Nanobody mutations against an archaeal putative zinc ribbon protein

Target, a putative zinc ribbon domain-containing protein from Archaea (possibly one domain of it): MEGNPCESCNRPMHSEKNHGGGFAGNPYCDFCTDGDGNLNSFEEIRKGMVDFAVSRDDIGTREAQEVANQHLRKMPAWRHLYEAE

Starting nanobody (VHH): QVQLQESGGGLVQAGGSLRLSCAASEHPEGIYGAGWFRQAPGKEREFVAAIAWFGGSTYYADSVKGRFTISRDNAKRTQYLQMSSLKPEDTAVYYCAALGLDGSLTSLEDYSYWGQGTQVTVSS

Modelled complex:
Amino acid sequence: MEGNPCESCNRPMHSEKNHGGGFAGNPYCDFCTDGDGNLNSFEEIRKGMVDFAVSRDDIGTREAQEVANQHLRKMPAWRHLYEAE
Amino acid sequence: QVQLQESGGGLVQAGGSLRLSCAASEHPEGIYGAGWFRQAPGKEREFVAAIAWFGGSTYYADSVKGRFTISRDNAKRTQYLQMSSLKPEDTAVYYCAALGLDGSLTSLEDYSYWGQGTQVTVSS
């Protein structure tokens, strides 16, 4: 059985320690939360995804921003921020 | 295969600052985070700081919060540990390490790749 996906970034959480704060009931993973299990700001999350895409995919910042936005607009934690047209 | 190389260690007076660097030898397929650990003589290796490569999270041991800052330069495939307000008890060999997708950022046993270490000595 696949782990529950993080509702901020979609990372699979296969074990209790993958959850923010180490609490299996937390819908967010430890990559997206602080040491108490609280979700980081949207700006922090988006910046991290842009930086990751630049580094891993060897793409420019503008393209990485587009990739990050396409991903985040689908996430339960963040999609409401893309609905304010 | 990922190879990690630390640099920036040395001797510094209490209250001083150092910046440690850790460079990766190649694009690290399967690596999603990085950490710094340290080991003082006669003690077990302990967690210092970690950074997730996406999601923005950083973690610090209580003993270094407010004094140490971990960061990453994605273009250089390099992570840094900025150490300020150094104390004699910070004296240790500092190791950088790399973490895969399933590992926890603060769990020493989850880190798959390790550098050889760099000595930091803080004199009183």

The site included target F31 and F52, the neighbouring stretch from D30 to G35, and R11, K17, N18, N40 and R56. CDR1 and CDR2 met the two phenylalanines, while CDR3 touched F31 and reached across to R11, K17 and N18. Residues are numbered sequentially along each chain, not by an antibody scheme. All structures and effects on binding were computed, not measured. Each candidate was a mutated copy of the parent, the best nanobody up to that point.

G103Y, in CDR3, sharply reduced predicted binding. The glycine had hydrogen-bonded to target R11 through its backbone, and with tyrosine the nanobody could not be placed reliably. The loop may have needed glycine's flexibility or lacked room for a ring.

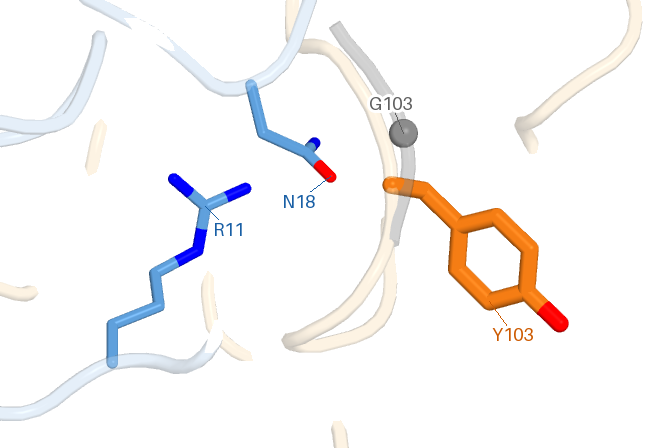
G103Y near target R11 and N18, with the old side chain gray, the new one orange and target residues blue. Here and below, any dashes link polar atoms that lie close in one sampled model; the discussion ignores those that don't recur across predictions.

L99F, also in CDR3, was predicted to be deleterious. The leucine had rested against target F31, but the phenylalanine version had no dependable pose. Although aromatic rings often pair well, this space perhaps suited a smaller, more adaptable side chain.

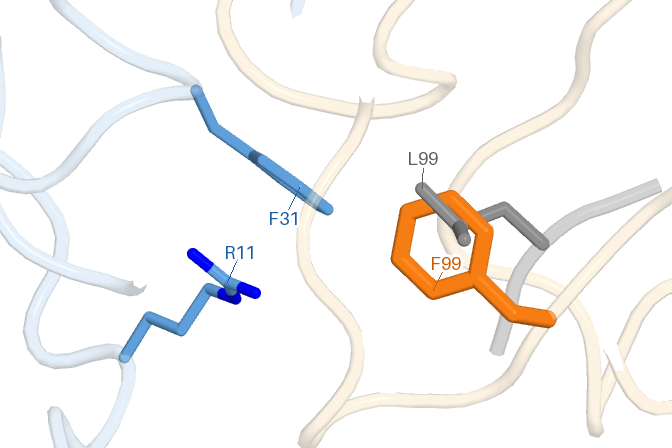
L99F with target R11 and F31.

S104A, in CDR3, strengthened the modelled interaction, and this candidate became the parent. Alanine kept serine's contact with target K17. Elsewhere, binder L105 came to touch target D30, and binder F54 lost touch with target R11. The serine hydroxyl had shown no hydrogen bond to the target, so a methyl group may have been easier to bury beside the lysine's hydrocarbon chain.

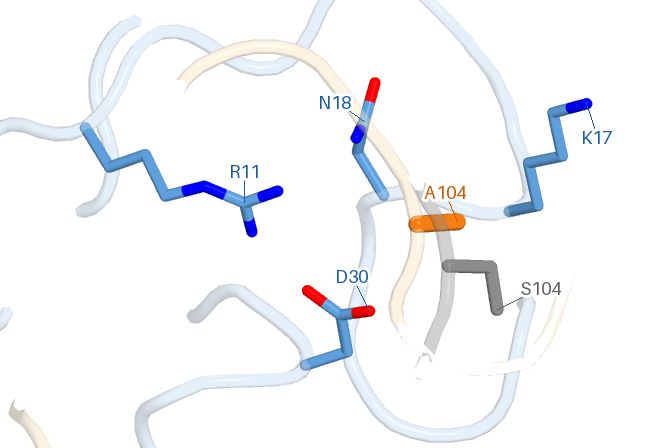
S104A with target R11, K17, N18 and D30.

L105Y, next along the loop, made the nanobody much less likely to bind, by the model. Leucine had nestled against target D30 and F31, with a backbone hydrogen bond to D30. Tyrosine left the pose uncertain, possibly because its long, rigid side chain did not fit there.

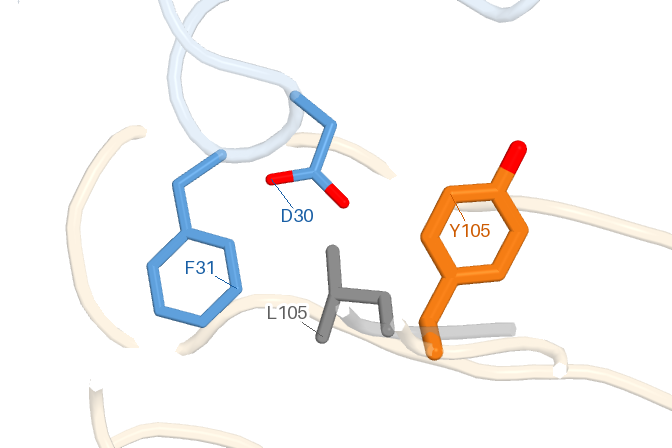
L105Y with target D30 and F31.

S57I, in CDR2, ranked far worse. Serine had lain against target F31 and hydrogen-bonded to N40 and the backbone of D30, F31 and T33. Isoleucine touched F31, T33 and D34 but made none of those bonds. Its branched bulk probably kept the two backbones apart.

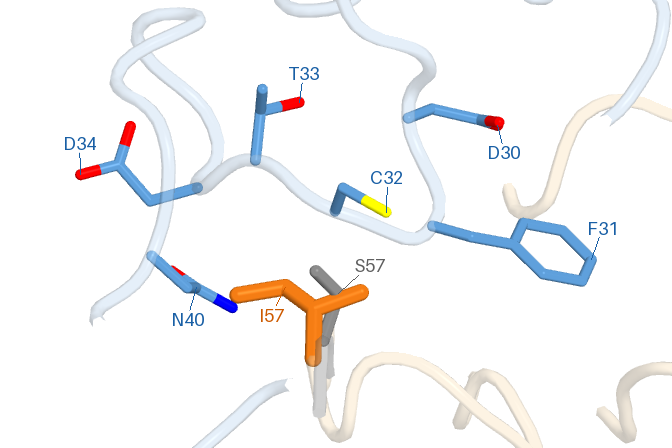
S57I with target D30, F31, C32, T33, D34 and N40.

G30N, in CDR1, left predicted binding essentially unchanged. Glycine had only grazed target R56, and asparagine found no lasting partner, as might be expected at the rim of an interface. Binder E29 gained a backbone hydrogen bond to R56, but the mutation was not kept.

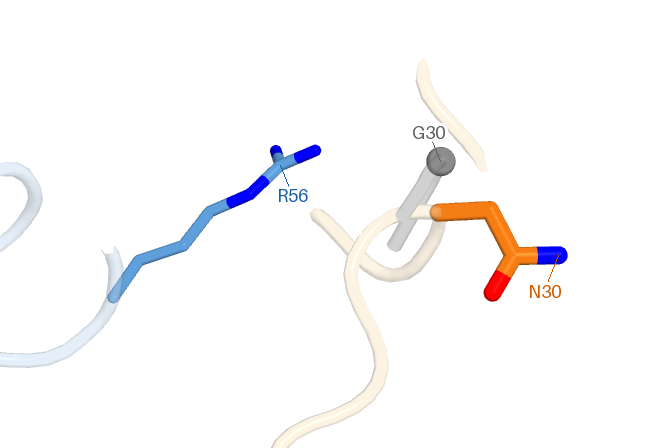
G30N with target R56.

With L105V in CDR3, the modelled interaction got weaker. Valine retained the backbone hydrogen bond to target D30 and the contacts with D30 and F31. Binder F54 even regained target R11 and formed a backbone bond with target M49. The contacts did not explain the loss, though the shorter valine may have filled the space less well.

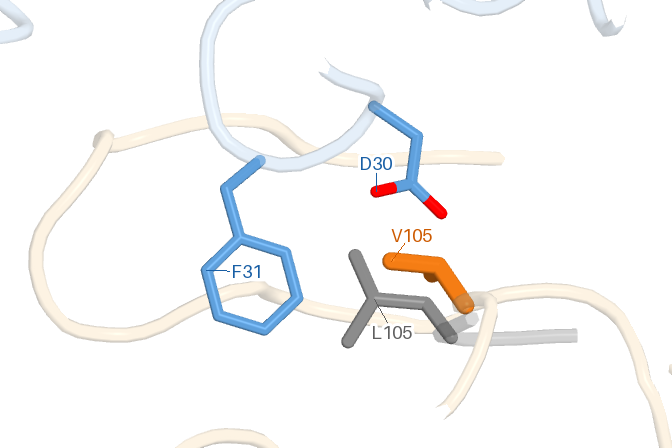
L105V with target D30 and F31.

S57G, in CDR2, was predicted to be beneficial and was carried forward. Of serine's interactions, glycine kept only the backbone-to-backbone hydrogen bond with target F31. However, binder G56 now bonded through its backbone to target F31 and N40, and binder Y59 traded bonds to the backbone of target D30 and T33 for one to G21. Removing the side chain apparently let CDR2 settle against the target backbone, which would also fit the result with isoleucine.

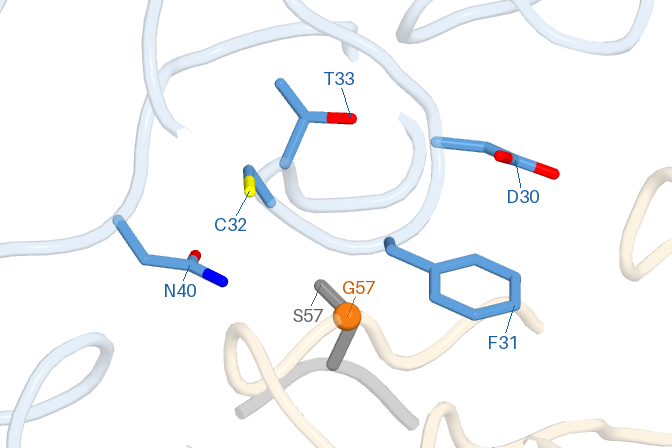
S57G with target D30, F31, C32, T33 and N40.

W53F and G56K in CDR2, together with L101R in CDR3, improved predicted binding and gave the next parent. F53 lay against target F52 as the tryptophan had. K56 preserved the backbone bonds to target F31 and N40 and added contact with E44, whose negative charge could suit a lysine. R101 kept its backbone bond to target R11 but lost leucine's packing there. Framework N74 also gained a backbone bond to target S55. This candidate alone could not show which mutation mattered.

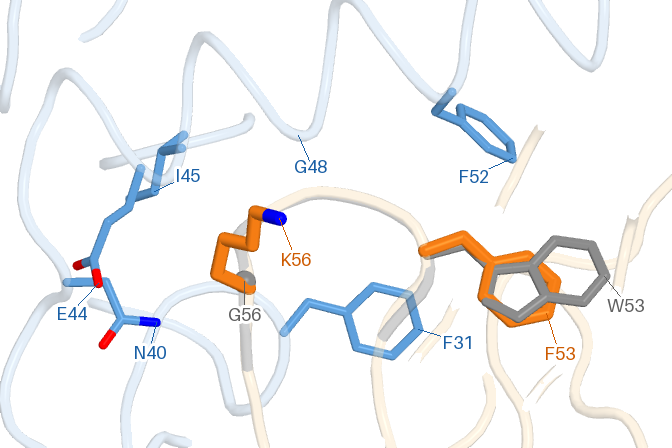
G56K and W53F with target F31, N40, E44, I45, G48 and F52.

The reversion K56G was predicted to be neutral, and the parent retained its lysine. Glycine held on to the backbone bond with target N40 but lost the bond to F31 and the contact with E44. The lysine thus seemed dispensable, suggesting that the preceding gain owed more to W53F, L101R or both.

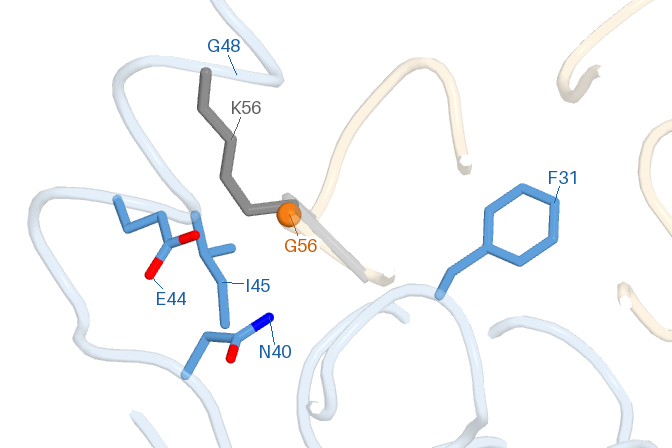
K56G with target F31, N40, E44, I45 and G48.

H27Q and Y32L in CDR1, combined with G57Y in CDR2, greatly weakened the modelled interaction. Q27 still touched target R56 but no longer S55. L32 stayed against target F31 and F52 without tyrosine's hydrogen bond to R56. Y57 leaned on target N40 and gave up the backbone bond to F31, while binder G55 and K56 lost their bonds to N40. Binder Y59 shifted its bonding from target G21 back to D30 and T33, and binder R101 picked up a bond to target N10. Crowding at position 57 was plausible, but the mutations could not be judged separately.

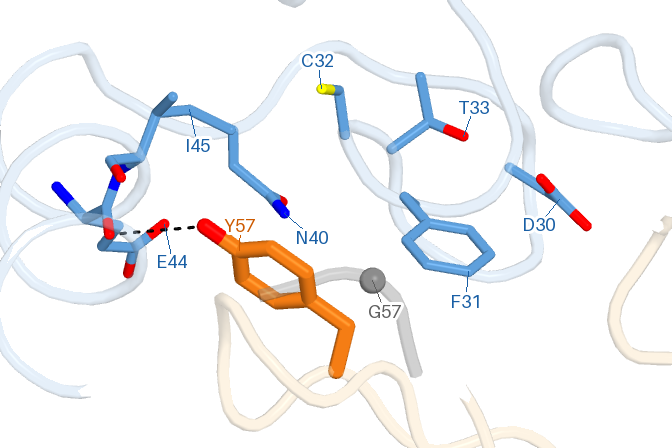
G57Y with target D30, F31, C32, T33, N40, E44 and I45.

G57P on its own ranked far worse than the parent. Proline touched target F31, but it has no backbone NH to donate, and the hydrogen bond to that residue disappeared. Binder G55 and K56 again lost their bonds to target N40, and K56 lost contact with E44. Renewed bonds from binder Y59 to target D30 and T33 did not compensate. The pattern pointed to a need for a small residue with a free backbone NH.

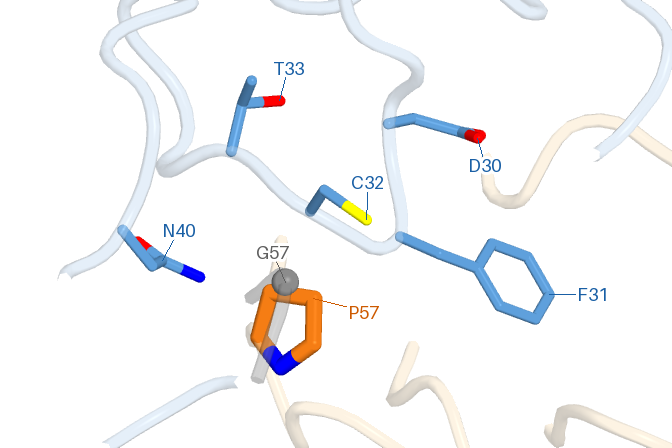
G57P with target D30, F31, C32, T33 and N40.

L105R, in CDR3, was predicted to be strongly deleterious. Arginine kept the backbone bond to target D30, formed a salt bridge with it and bonded to the backbone of D30 and T33. However, it lost contact with target F31, and binder Y59 lost interactions with target G21, D30 and T33. Taken with tyrosine and valine, this suggested that a hydrophobic fit of leucine's size was worth more than a charge pair.

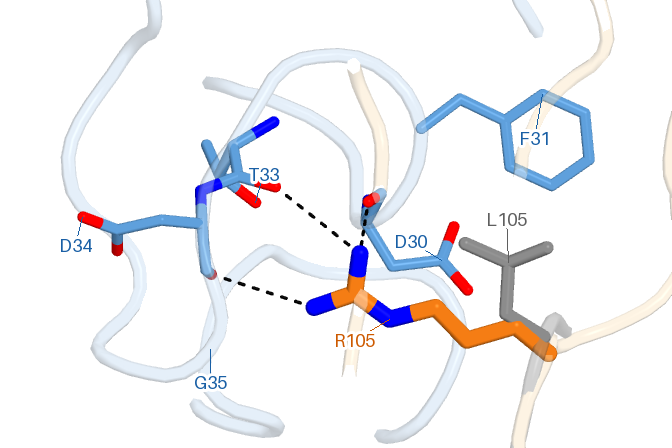
L105R with target D30, F31, T33, D34 and G35.

A104R, in CDR3, made binding much less likely, by the model. Arginine touched target K17 and N18, just as alanine did in the parent, so the contacts offered no clear cause. A large cation beside a lysine could have brought crowding or repulsion, consistent with alanine faring best here.

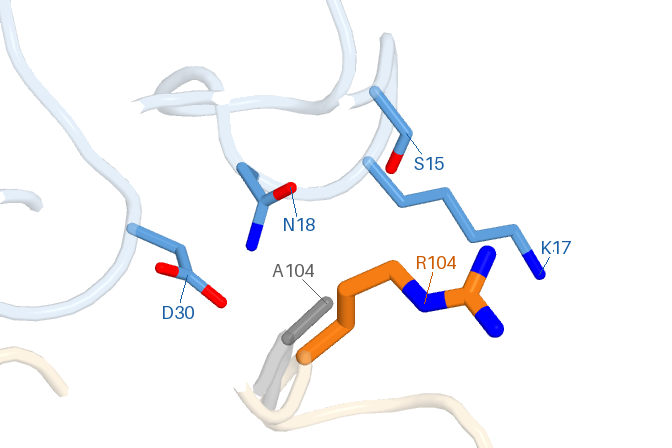
A104R with target S15, K17, N18 and D30.

Predicted binding fell steeply with H27G and Y32R in CDR1 plus Y59K in CDR2. G27 lost histidine's contacts with target S55 and R56. R32 still touched target F31 and F52 but put a positive charge near R56, where tyrosine had made a hydrogen bond. K59 touched target D30 and bonded to the backbone of D30, T33 and D34, yet lacked the ring's contact with G21, D34 and G35. Binder K56 also ended up near the like-charged target K47. Any of these changes could have contributed.

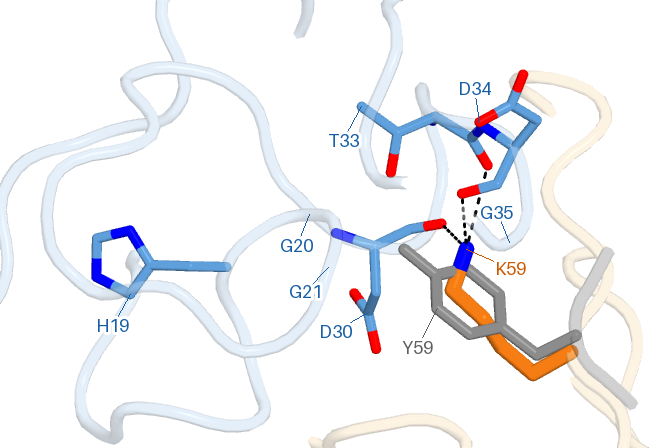
Y59K with target H19, G20, G21, D30, T33, D34 and G35.

T106N, in CDR3, ranked worse. Threonine had only brushed target K17, and asparagine made no consistent contact. So small a difference hardly explained the result, and threonine may instead have helped to shape the loop.

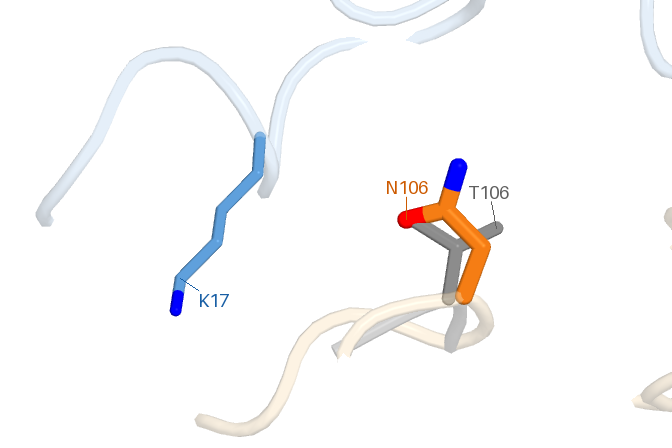
T106N with target K17.

F54G, in CDR2, was predicted to be about neutral and was not adopted. The ring had been in contact with target C9, F31, M49 and F52, whereas glycine made only a backbone-to-backbone hydrogen bond with M49. Binder K56 also lost contact with target E44. The new bond may have offset the lost hydrophobic packing, or the ring may have contributed less than its contacts implied.

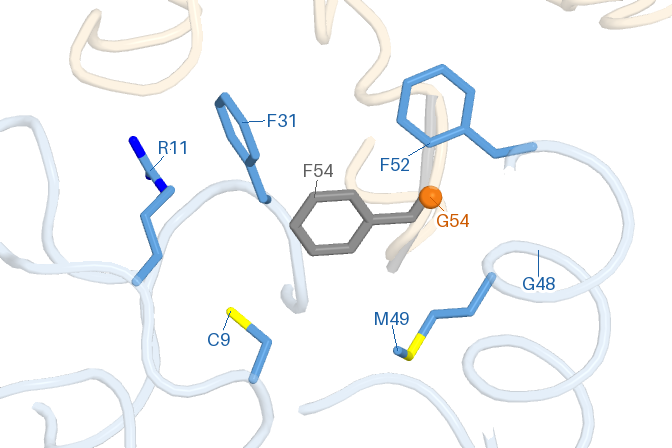
F54G with target C9, R11, F31, G48, M49 and F52.

The best design overall carried W53F, G56K, S57G, L101R and S104A. It ranked far better than the starting nanobody, and its interface was predicted with confidence.

Final nanobody: QVQLQESGGGLVQAGGSLRLSCAASEHPEGIYGAGWFRQAPGKEREFVAAIAFFGKGTYYADSVKGRFTISRDNAKRTQYLQMSSLKPEDTAVYYCAALGRDGALTSLEDYSYWGQGTQVTVSS

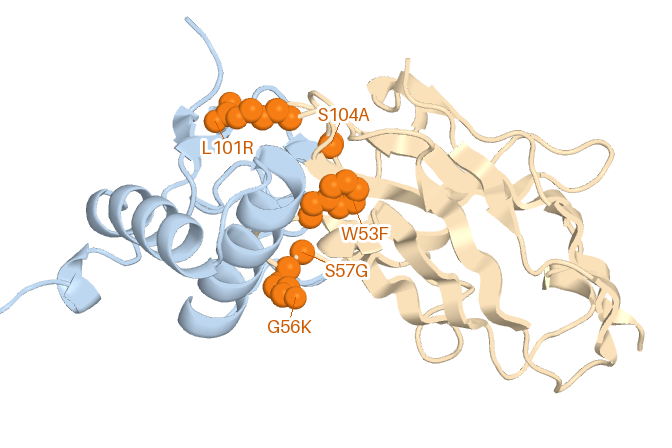
The final complex, with the target pale blue, the binder pale orange and side chains that differ from the start as orange spheres.

Overall, the predictions favored a binder that surrounded target F31 with well-fitting hydrophobic side chains and hydrogen-bonded closely to the nearby backbone. Leucine was preferred at binder positions 99 and 105. Small residues did best where the loops met the target: glycine at 57, supporting the bonds from CDR2 to target F31 and N40, glycine at 103 by target R11, and alanine at 104 by target K17 and N18. Binder Y32 against target F31, F52 and R56, Y59 along target D30 to G35, and H27 by target S55 and R56 also carried the interface, although they were only changed in combinations. The same caution applied to the retained F53 and R101. Threonine was favored over asparagine at 106, while binder positions 30, 54 and 56 tolerated the substitutions tried. The predictions argued against bulk or proline at 57, aromatic rings at 99, 103 and 105, valine at 105, and arginine at 104 or 105, even where it made a salt bridge.